The target is quinol monooxygenase YgiN from Methanobrevibacter.

Target sequence: MDFLLVLAKIQPKEGCQDSILELAEELIYESLLEEGNIDYQLLKSSEDDSLTFVEKWESPEYLKKHMASPHFLNFNADCEEFIESNDIQLIEANKIEI

Starting minibinder: GLSGEDAERFESLLPQIKSIFDQFKRRLEEAAEDSKSEEDYYRRESEAERIATDQMLETFDKVSEIIQKNNSSEAMVAYYTFLLNLN

Here is the predicted structure of the unmutated complex.
């Protein structure tokens, strides 16, 4: 495994996408500074108001530490009222050279 | 898959994680309601974060021990999915 890929799709409650985007700024900034983080982005869908966190971690142990971090805990607490549902995929990934 | 005994241990730890997060949210609500100054708020917030982080790491270590013992990627995914849906 070259890295652990996280795809965390968030369905906002109606009209709440911008609130999530605003709160996510600190989460993204702090997560990019964590040891073992390779990448941390929040992407908008072209088809609807869903948002997807795309995260890359060196190992599952680093993801565990992330899930205990203050910035992760604060984001979840602050965004609870704005989120309708989540769909999470956790993927062991290997780079392919073509 | 988890063995029967390890599956029971795993399921008993998930409510503890939920409780830790619920107490964290309650402490943040109290900080927002009760703080007398901006400095007092940040101090209360930092303490709430410290308590939750310490408790979460301890409980996560117990769950990780079960997952690693059983070499179960399915249990790992279920666990992280549970954490991300603690609403």
């Amino acid at each position: 495994m070259d890295f652990l890929l996280v795809l965390a799709k968030i369905q906002p409650k109606e009209g709440c996408q911008d609130s999530i985007l605003e709160l996510a700024e600190e989460l993204i900034y702090e997560s990019l500074l964590e040891e073992g983080n390779i990448d941390y982005q929040l992407l908008k869908s072209s088809e609807d108001d869903s948002l997807t966190f795309v995260e890359k971690w060196e190992s599952p142990e680093y993801l565990k530490k992330h899930m205990a971090s203050p910035h992760f805990l604060n984001f979840n607490a602050d965004c609870e009222e704005f989120i309708e549902s989540n769909d999470i995929q956790l993927i062991e990934a290997n780079k392919i050279e073509i | 898959g988890l063995s029967g005994e390890d599956a029971e241990r795993f399921e008993s730890l998930l409510p503890q994680i939920k409780s830790i997060f619920d107490q964290f949210k309650r402490r943040l609500e109290e900080a927002a309601e009760d703080s007398k100054s901006e400095e007092d708020y940040y101090r209360r917030e930092s303490e709430a974060e410290r308590i939750a982080t310490d408790q979460m790491l301890e409980t996560f270590d117990k769950v990780s021990e079960i997952i690693q013992k059983n070499n179960s990627s399915e249990a790992m995914v279920a666990y992280y999915t549970f954490l991300l849906n603690l609403n």

Every structure and outcome here is a computed prediction; none has been measured.

## Glu49Arg/Tyr80Leu

What happens when the starting binder, our first parent, takes on Glu49Arg/Tyr80Leu?

Result: The mutant ranks far lower, with no reliable placement on the target. In the parent, Glu49 on helix 2 rests against target Pro70 and hydrogen-bonds to Asn74. Binder Tyr80, on helix 3, hydrogen-bonds to the target's Pro60 backbone and nestles against Leu63, Met67 and Leu90. Either reversing the charge or losing the ring and its hydroxyl could be responsible.

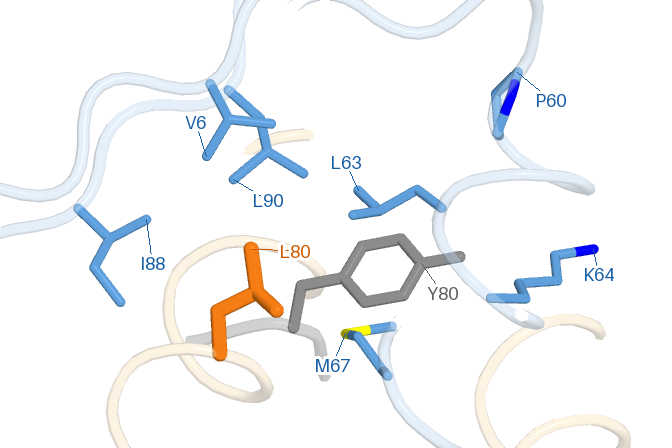
Tyr80Leu, with the old side chain gray, the new one orange, and target residues including Pro60, Met67 and Leu90 blue. Each close-up shows one of several predicted models, with close polar atoms joined by dashes; the text follows the consensus of the predictions, so the two can differ.

## Phe60Val

How does a smaller hydrophobic residue on helix 2, Phe60Val, fare?

Result: It is expected to hurt. The parent's ring lies across Lys64, Met67 and Ala68 on a target helix. Valine probably cannot span that surface, though the mutant's docking is too uncertain to tell.

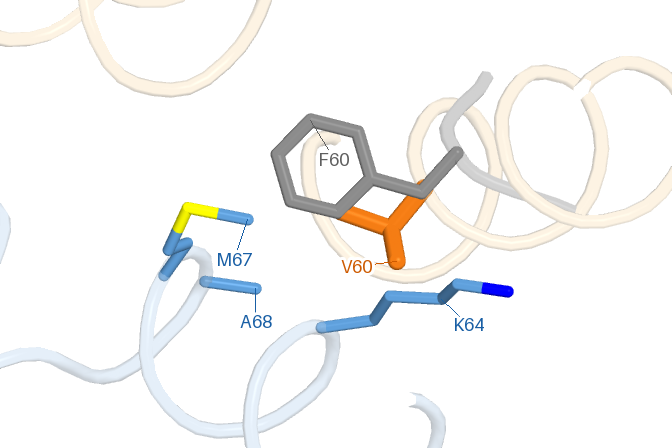
Phe60Val beside target Lys64, Met67 and Ala68.

## Lys25Ser

What does Lys25Ser do on helix 1?

Result: This mutant scores below the parent. Lys25 leans on target Ala77 and forms a salt bridge with Glu80. The model cannot place the mutant with confidence, but a short, neutral serine would give up that charge pairing.

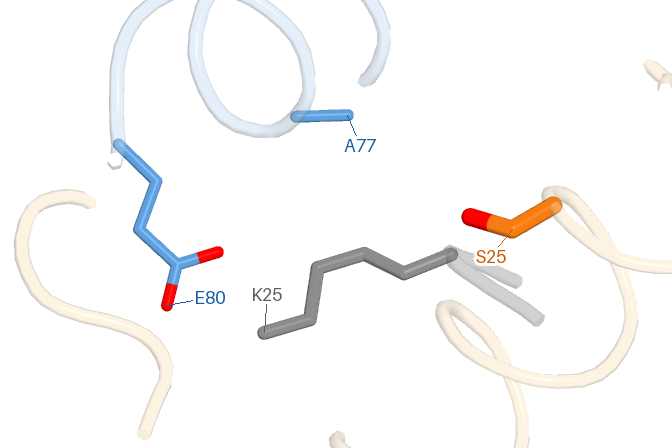
Lys25Ser near target Ala77 and Glu80.

## Glu49Gln/Thr53Tyr

How does helix 2 respond to Glu49Gln/Thr53Tyr?

Result: The pair is a predicted loss, and its binding mode is unresolved. Glutamine could in principle keep Glu49's hydrogen bond to target Asn74. Tyrosine holds its hydroxyl much farther out than Thr53, which hydrogen-bonds to the target's Ala68 backbone. Their separate effects are unknown.

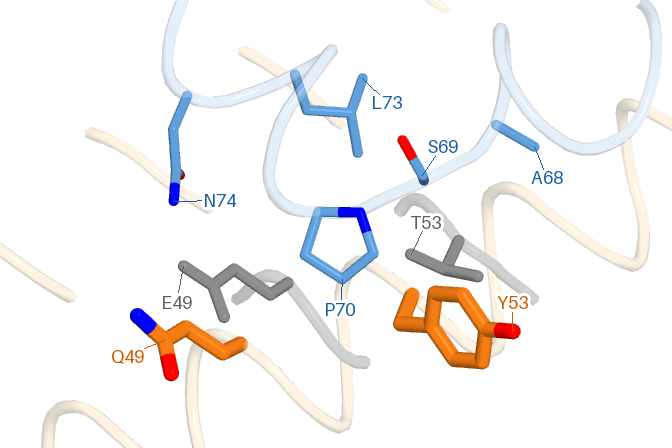
Glu49Gln/Thr53Tyr with target Ala68, Pro70 and Asn74.

## Phe24Lys/Leu84Pro

What comes of changing helices 1 and 3 together with Phe24Lys/Leu84Pro?

Result: By the model, this mutant is far less likely to bind, and no dependable complex emerges. Binder Phe24 normally covers target Leu73 and Asn74, while binder Leu84 sits against target Met67, Phe72 and Ile88. Lysine brings charge to a partly nonpolar patch, and proline tends to break helices, so both are suspects.

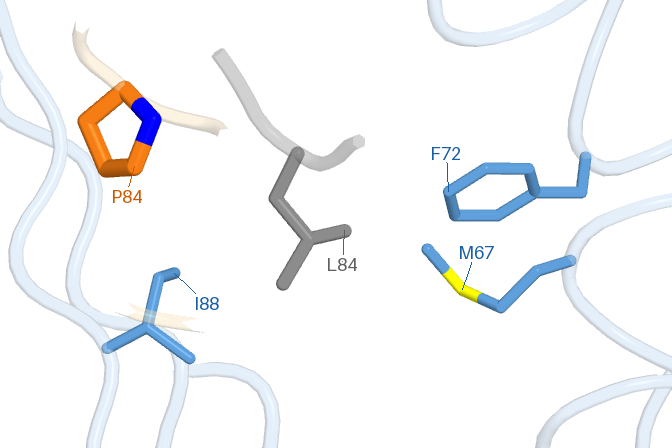
Leu84Pro laid onto the parent's pose, by target Met67, Phe72 and Ile88.

## Thr53Leu

What about changing position 53 alone, with Thr53Leu?

Result: The predicted loss is large. Leucine has no hydroxyl to offer the backbone of target Ala68, and the model no longer settles on an arrangement. A small hydrogen-bonding residue seems to suit this spot, which would also fit the tyrosine mutant.

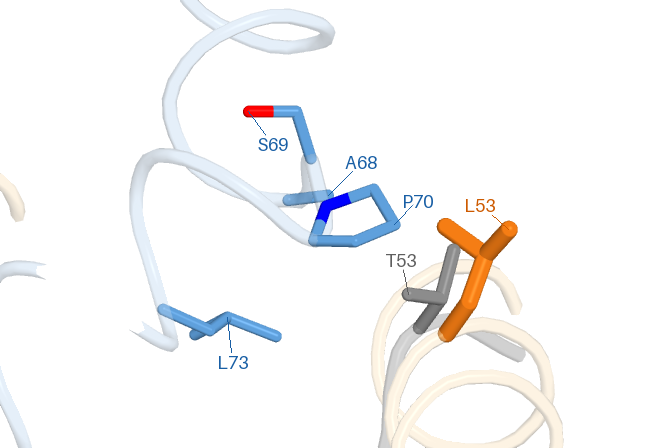
Thr53Leu facing target Ala68, Ser69, Pro70 and Leu73.

## Leu28Glu

Where does Leu28Glu, at the interface's edge on helix 1, rank?

Result: It ranks lower, with uncertain docking. Leu28 only grazes target Asn74 and Ala77, so lost contacts explain little. The leucine may instead support the binder's own fold.

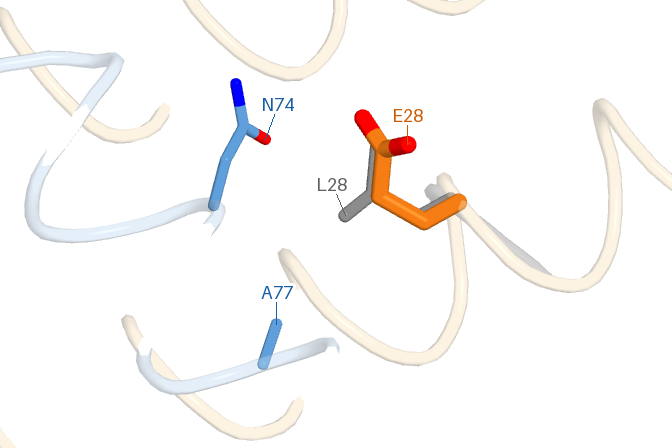
Leu28Glu near target Asn74 and Ala77.

## Phe21Ile/Tyr80Leu

What if aromatic rings become branched chains, as in Phe21Ile/Tyr80Leu?

Result: The combination is expected to hurt. Phe21, on the binder's helix 1, lies against target Leu73, Asn76 and Ala77, and binder Tyr80 supplies the hydrogen bond to target Pro60. Both replacements stay hydrophobic but offer less surface, and leucine cannot make that bond. The complex is poorly defined, and neither mutation can be singled out.

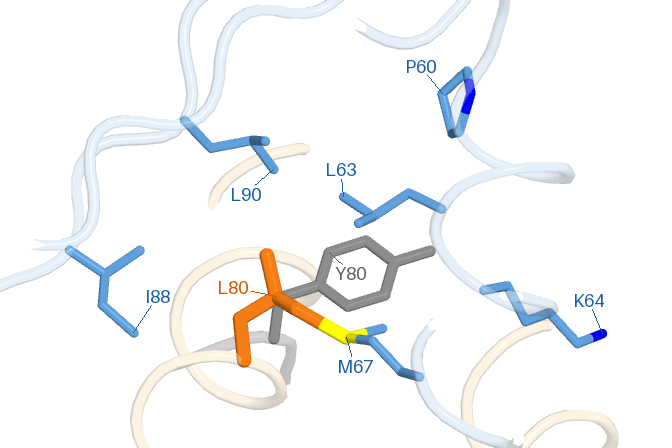
Tyr80Leu among target Pro60, Leu63, Met67 and Leu90.

## Leu83Val

What does trimming a helix 3 side chain with Leu83Val do?

Result: It scores far above the parent and is carried forward. Leucine and valine both rest on target Met67, so the contacts do not explain the jump. Perhaps the shorter side chain lets the helix fit more comfortably against this hydrophobic patch.

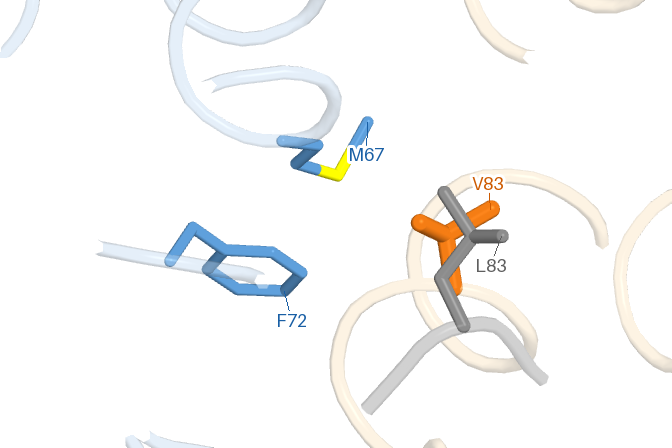
Leu83Val beside target Met67 and Phe72.

## Ala52Val

With Val83 now in the parent, how does Ala52Val on helix 2 fare?

Result: It ranks far lower. Valine presses on target Leu73, which alanine only brushes. Binder Phe21 and Met56 also gain contact there, and binder Tyr79 meets target Lys64. However, binder Lys25 leaves target Ala77, and binder Asn85 loses its hydrogen bond to target Asn86. The added bulk may disturb the wider fit.

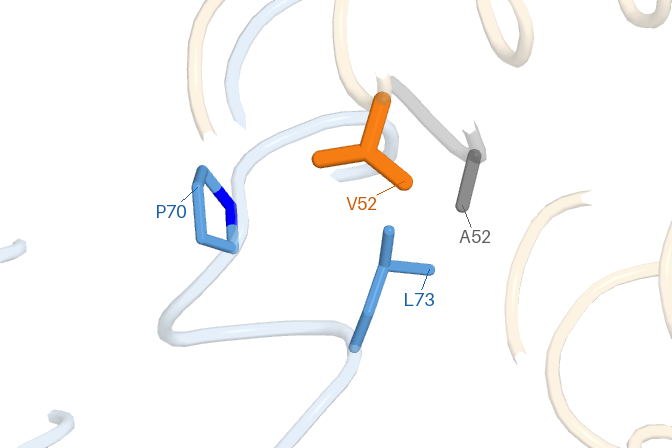
Ala52Val next to target Pro70 and Leu73.

## Phe24Ser/Thr53Ile

What follows from Phe24Ser/Thr53Ile?

Result: A large predicted loss follows, with no trustworthy placement. Serine removes the ring over target Leu73 and Asn74. Isoleucine keeps threonine's branching but lacks the hydroxyl for the target's Ala68 backbone. This echoes Thr53Leu, although either mutation could be at work.

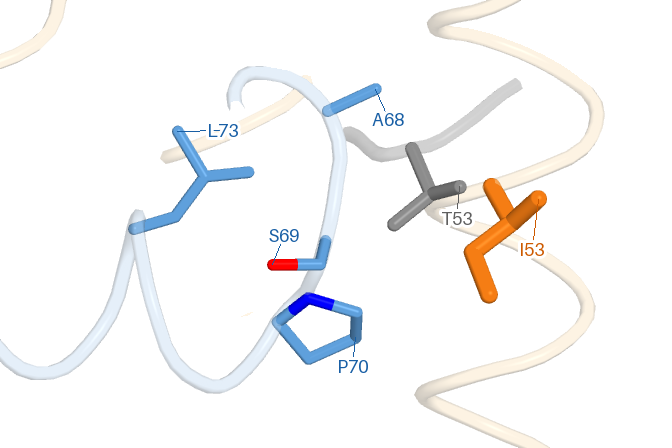
Thr53Ile opposite target Ala68, Ser69, Pro70 and Leu73.

## Met76Tyr

How does an extra ring on helix 3, Met76Tyr, compare?

Result: It ranks about level, and the parent stays. In this parent, Met76 merely skims target Glu92. Tyrosine reaches target Pro60 and Leu90, and binder Asn87 gains a hydrogen bond to target Asn76, yet the added contacts bring no clear predicted benefit.

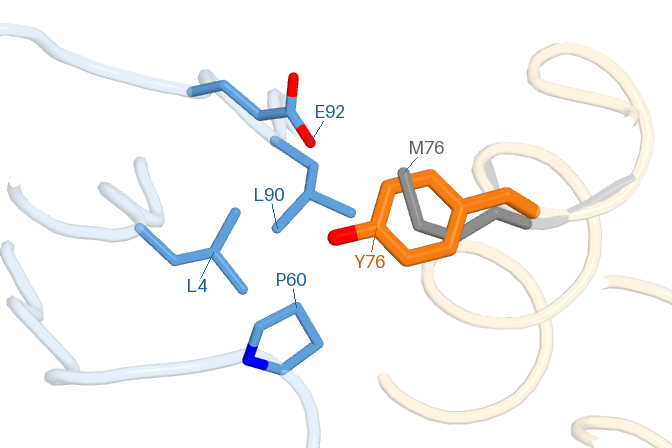
Met76Tyr with target Leu4, Pro60, Leu90 and Glu92.

## Phe21Leu

What is the effect of Phe21Leu?

Result: The model makes binding much less likely. The parent's ring sits on target Asn76 and Ala77, whereas leucine makes only glancing contact with target Leu73. As the earlier isoleucine mutant hinted, the ring's reach and flat shape may matter beyond hydrophobicity.

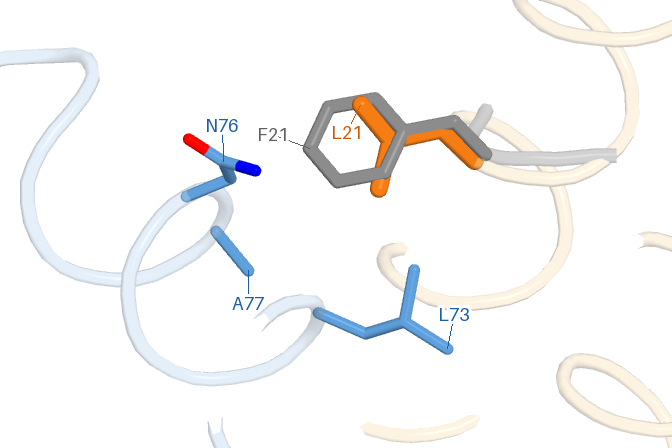
Phe21Leu near target Leu73, Asn76 and Ala77.

## Phe24Lys

How does Phe24Lys behave without the accompanying proline?

Result: It scores far below the parent, and its position on the target is unclear. Replacing the ring over target Leu73 and Asn74 is therefore costly by itself. All the position 24 mutants are consistent with a need for a large nonpolar side chain.

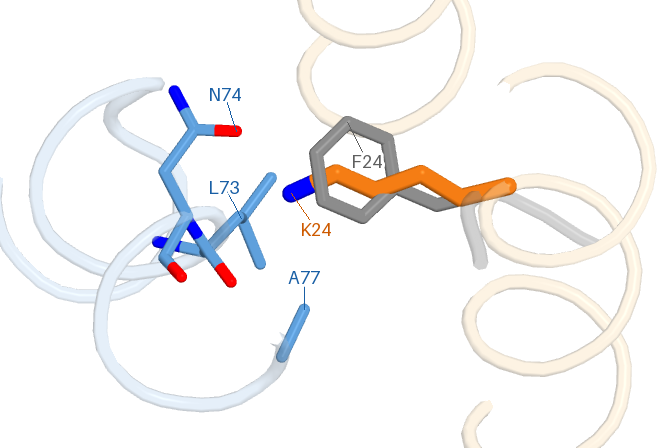
Phe24Lys laid onto the parent's pose, by target Leu73, Asn74 and Ala77.

## Lys25Glu

What happens when Lys25Glu reverses a charge on helix 1?

Result: It is expected to hurt badly. The salt bridge to target Glu80 disappears, and the new glutamate, plausibly repelled, finds no lasting partner. The binder shifts, gaining contacts with target Leu63 and Leu73, but its Phe21 leaves target Ala77, its Phe60 leaves target Met67, and its Tyr80 loses the hydrogen bond to target Pro60.

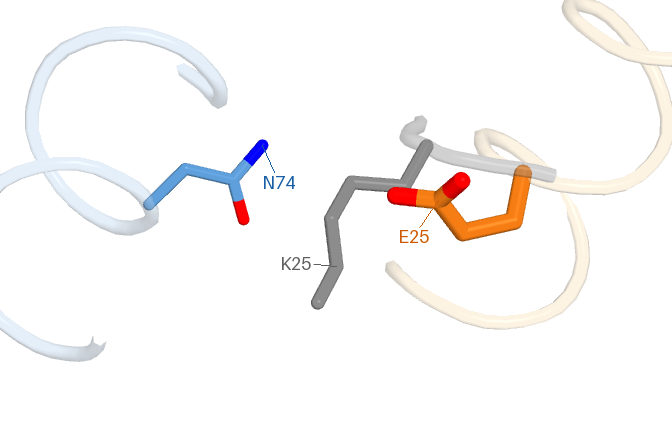
Lys25Glu near target Asn74, with the parent laid onto the new pose.

## Tyr79Arg

Where does Tyr79Arg on helix 3 land?

Result: It lands far below the parent, without a convincing docked structure. Tyr79 has only faint contact with target Lys64 and Met67, too little to explain the drop. One possibility is that arginine repels that lysine.

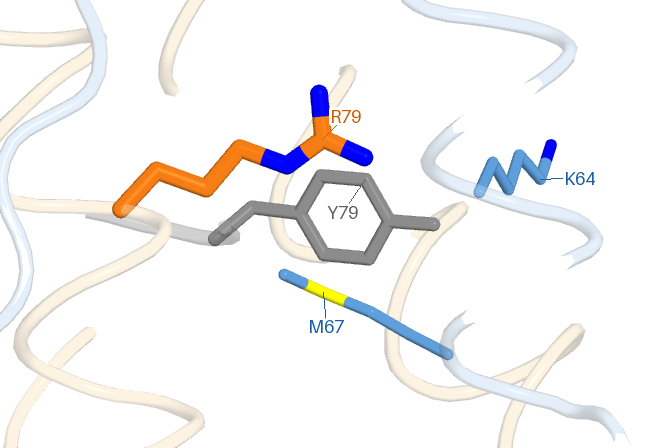
Tyr79Arg beside target Lys64 and Met67.

## Leu84Val

What does the leucine-to-valine swap do one position along from Val83, as Leu84Val?

Result: Here it brings a large predicted loss. Valine keeps target Ile88 but trades Met67 and Phe72 for Asn86, where it adds a backbone hydrogen bond. The binder moves, bringing its Met76 onto target Pro60 and Leu63 and its Val77 onto target Leu90. Meanwhile, binder Tyr80 loses target Pro60 and Leu90, and binder Val83 loses target Met67. Leucine's length seems to keep helix 3 seated.

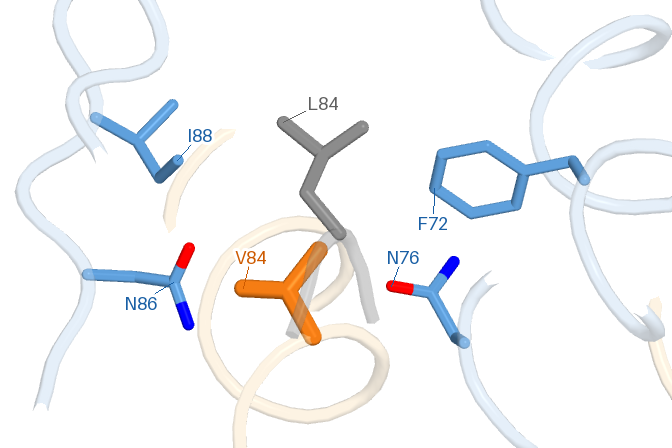
Leu84Val with target Phe72, Asn86 and Ile88, the parent laid onto the new pose.

## Ser73Lys/Asn85Ser

How does Ser73Lys/Asn85Ser, at opposite ends of helix 3, compare?

Result: The pair is expected to help and is kept. Ser73 has no consistent target partner, but lysine reaches target Glu92 to form a salt bridge. Binder Ser85 still touches target Asn86, without asparagine's hydrogen bond. The salt bridge is a plausible explanation, though neither mutation is tested alone.

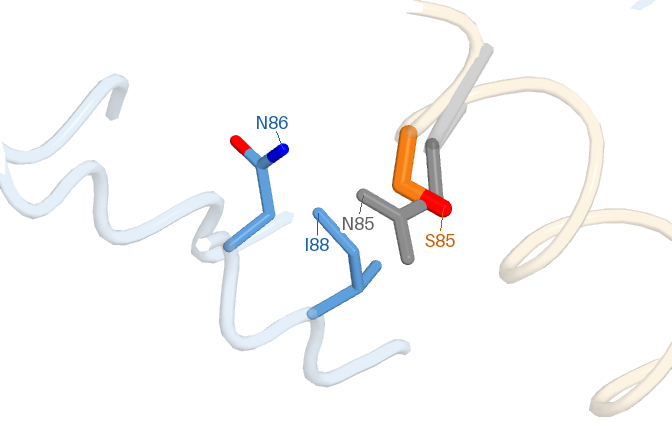
Asn85Ser next to target Asn86 and Ile88.

## What the target wants

The best design, Ser73Lys/Leu83Val/Asn85Ser, ranks far above the start and has a confidently predicted interface.

Its sequence: GLSGEDAERFESLLPQIKSIFDQFKRRLEEAAEDSKSEEDYYRRESEAERIATDQMLETFDKVSEIIQKNNSKEAMVAYYTFVLSLN

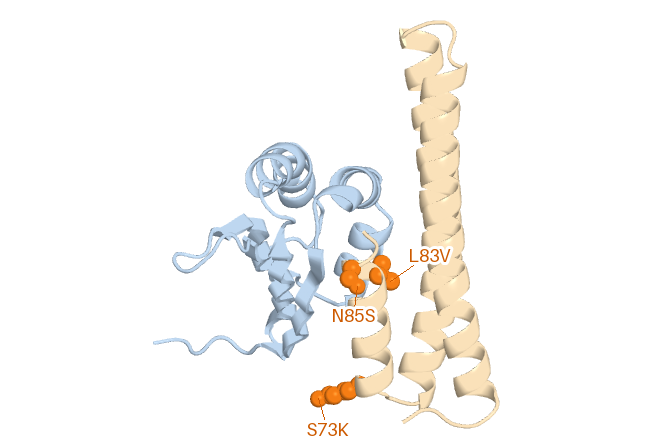
The final complex, with the target pale blue, the binder pale orange, and side chains that differ from the start as orange spheres.

The predictions favor aromatic rings against the target's helices: binder Phe21 on Asn76 and Ala77, binder Phe24 on Leu73 and Asn74, and binder Phe60 across Lys64, Met67 and Ala68. Binder Tyr80 probably belongs with them, though it changes only in double mutants. Around target Met67 and Phe72, hydrophobic size matters, with valine preferred at binder position 83 and the longer leucine at 84.

Among polar residues, the model favors the binder's small Thr53 for the target's Ala68 backbone and its positive Lys25 opposite target Glu80. The best design also pairs binder Lys73 with target Glu92, binder Asp61 with target Lys64, and binder Glu49 with target Asn74, though their individual worth is untested.

The predictions argue against shrinking the rings, enlarging binder positions 52 or 53, putting glutamate at 25 or 28, or putting positive charge at 24 or 79. Extra contacts alone do not raise a design's rank; the favored side chains match their patch of target in size and chemistry.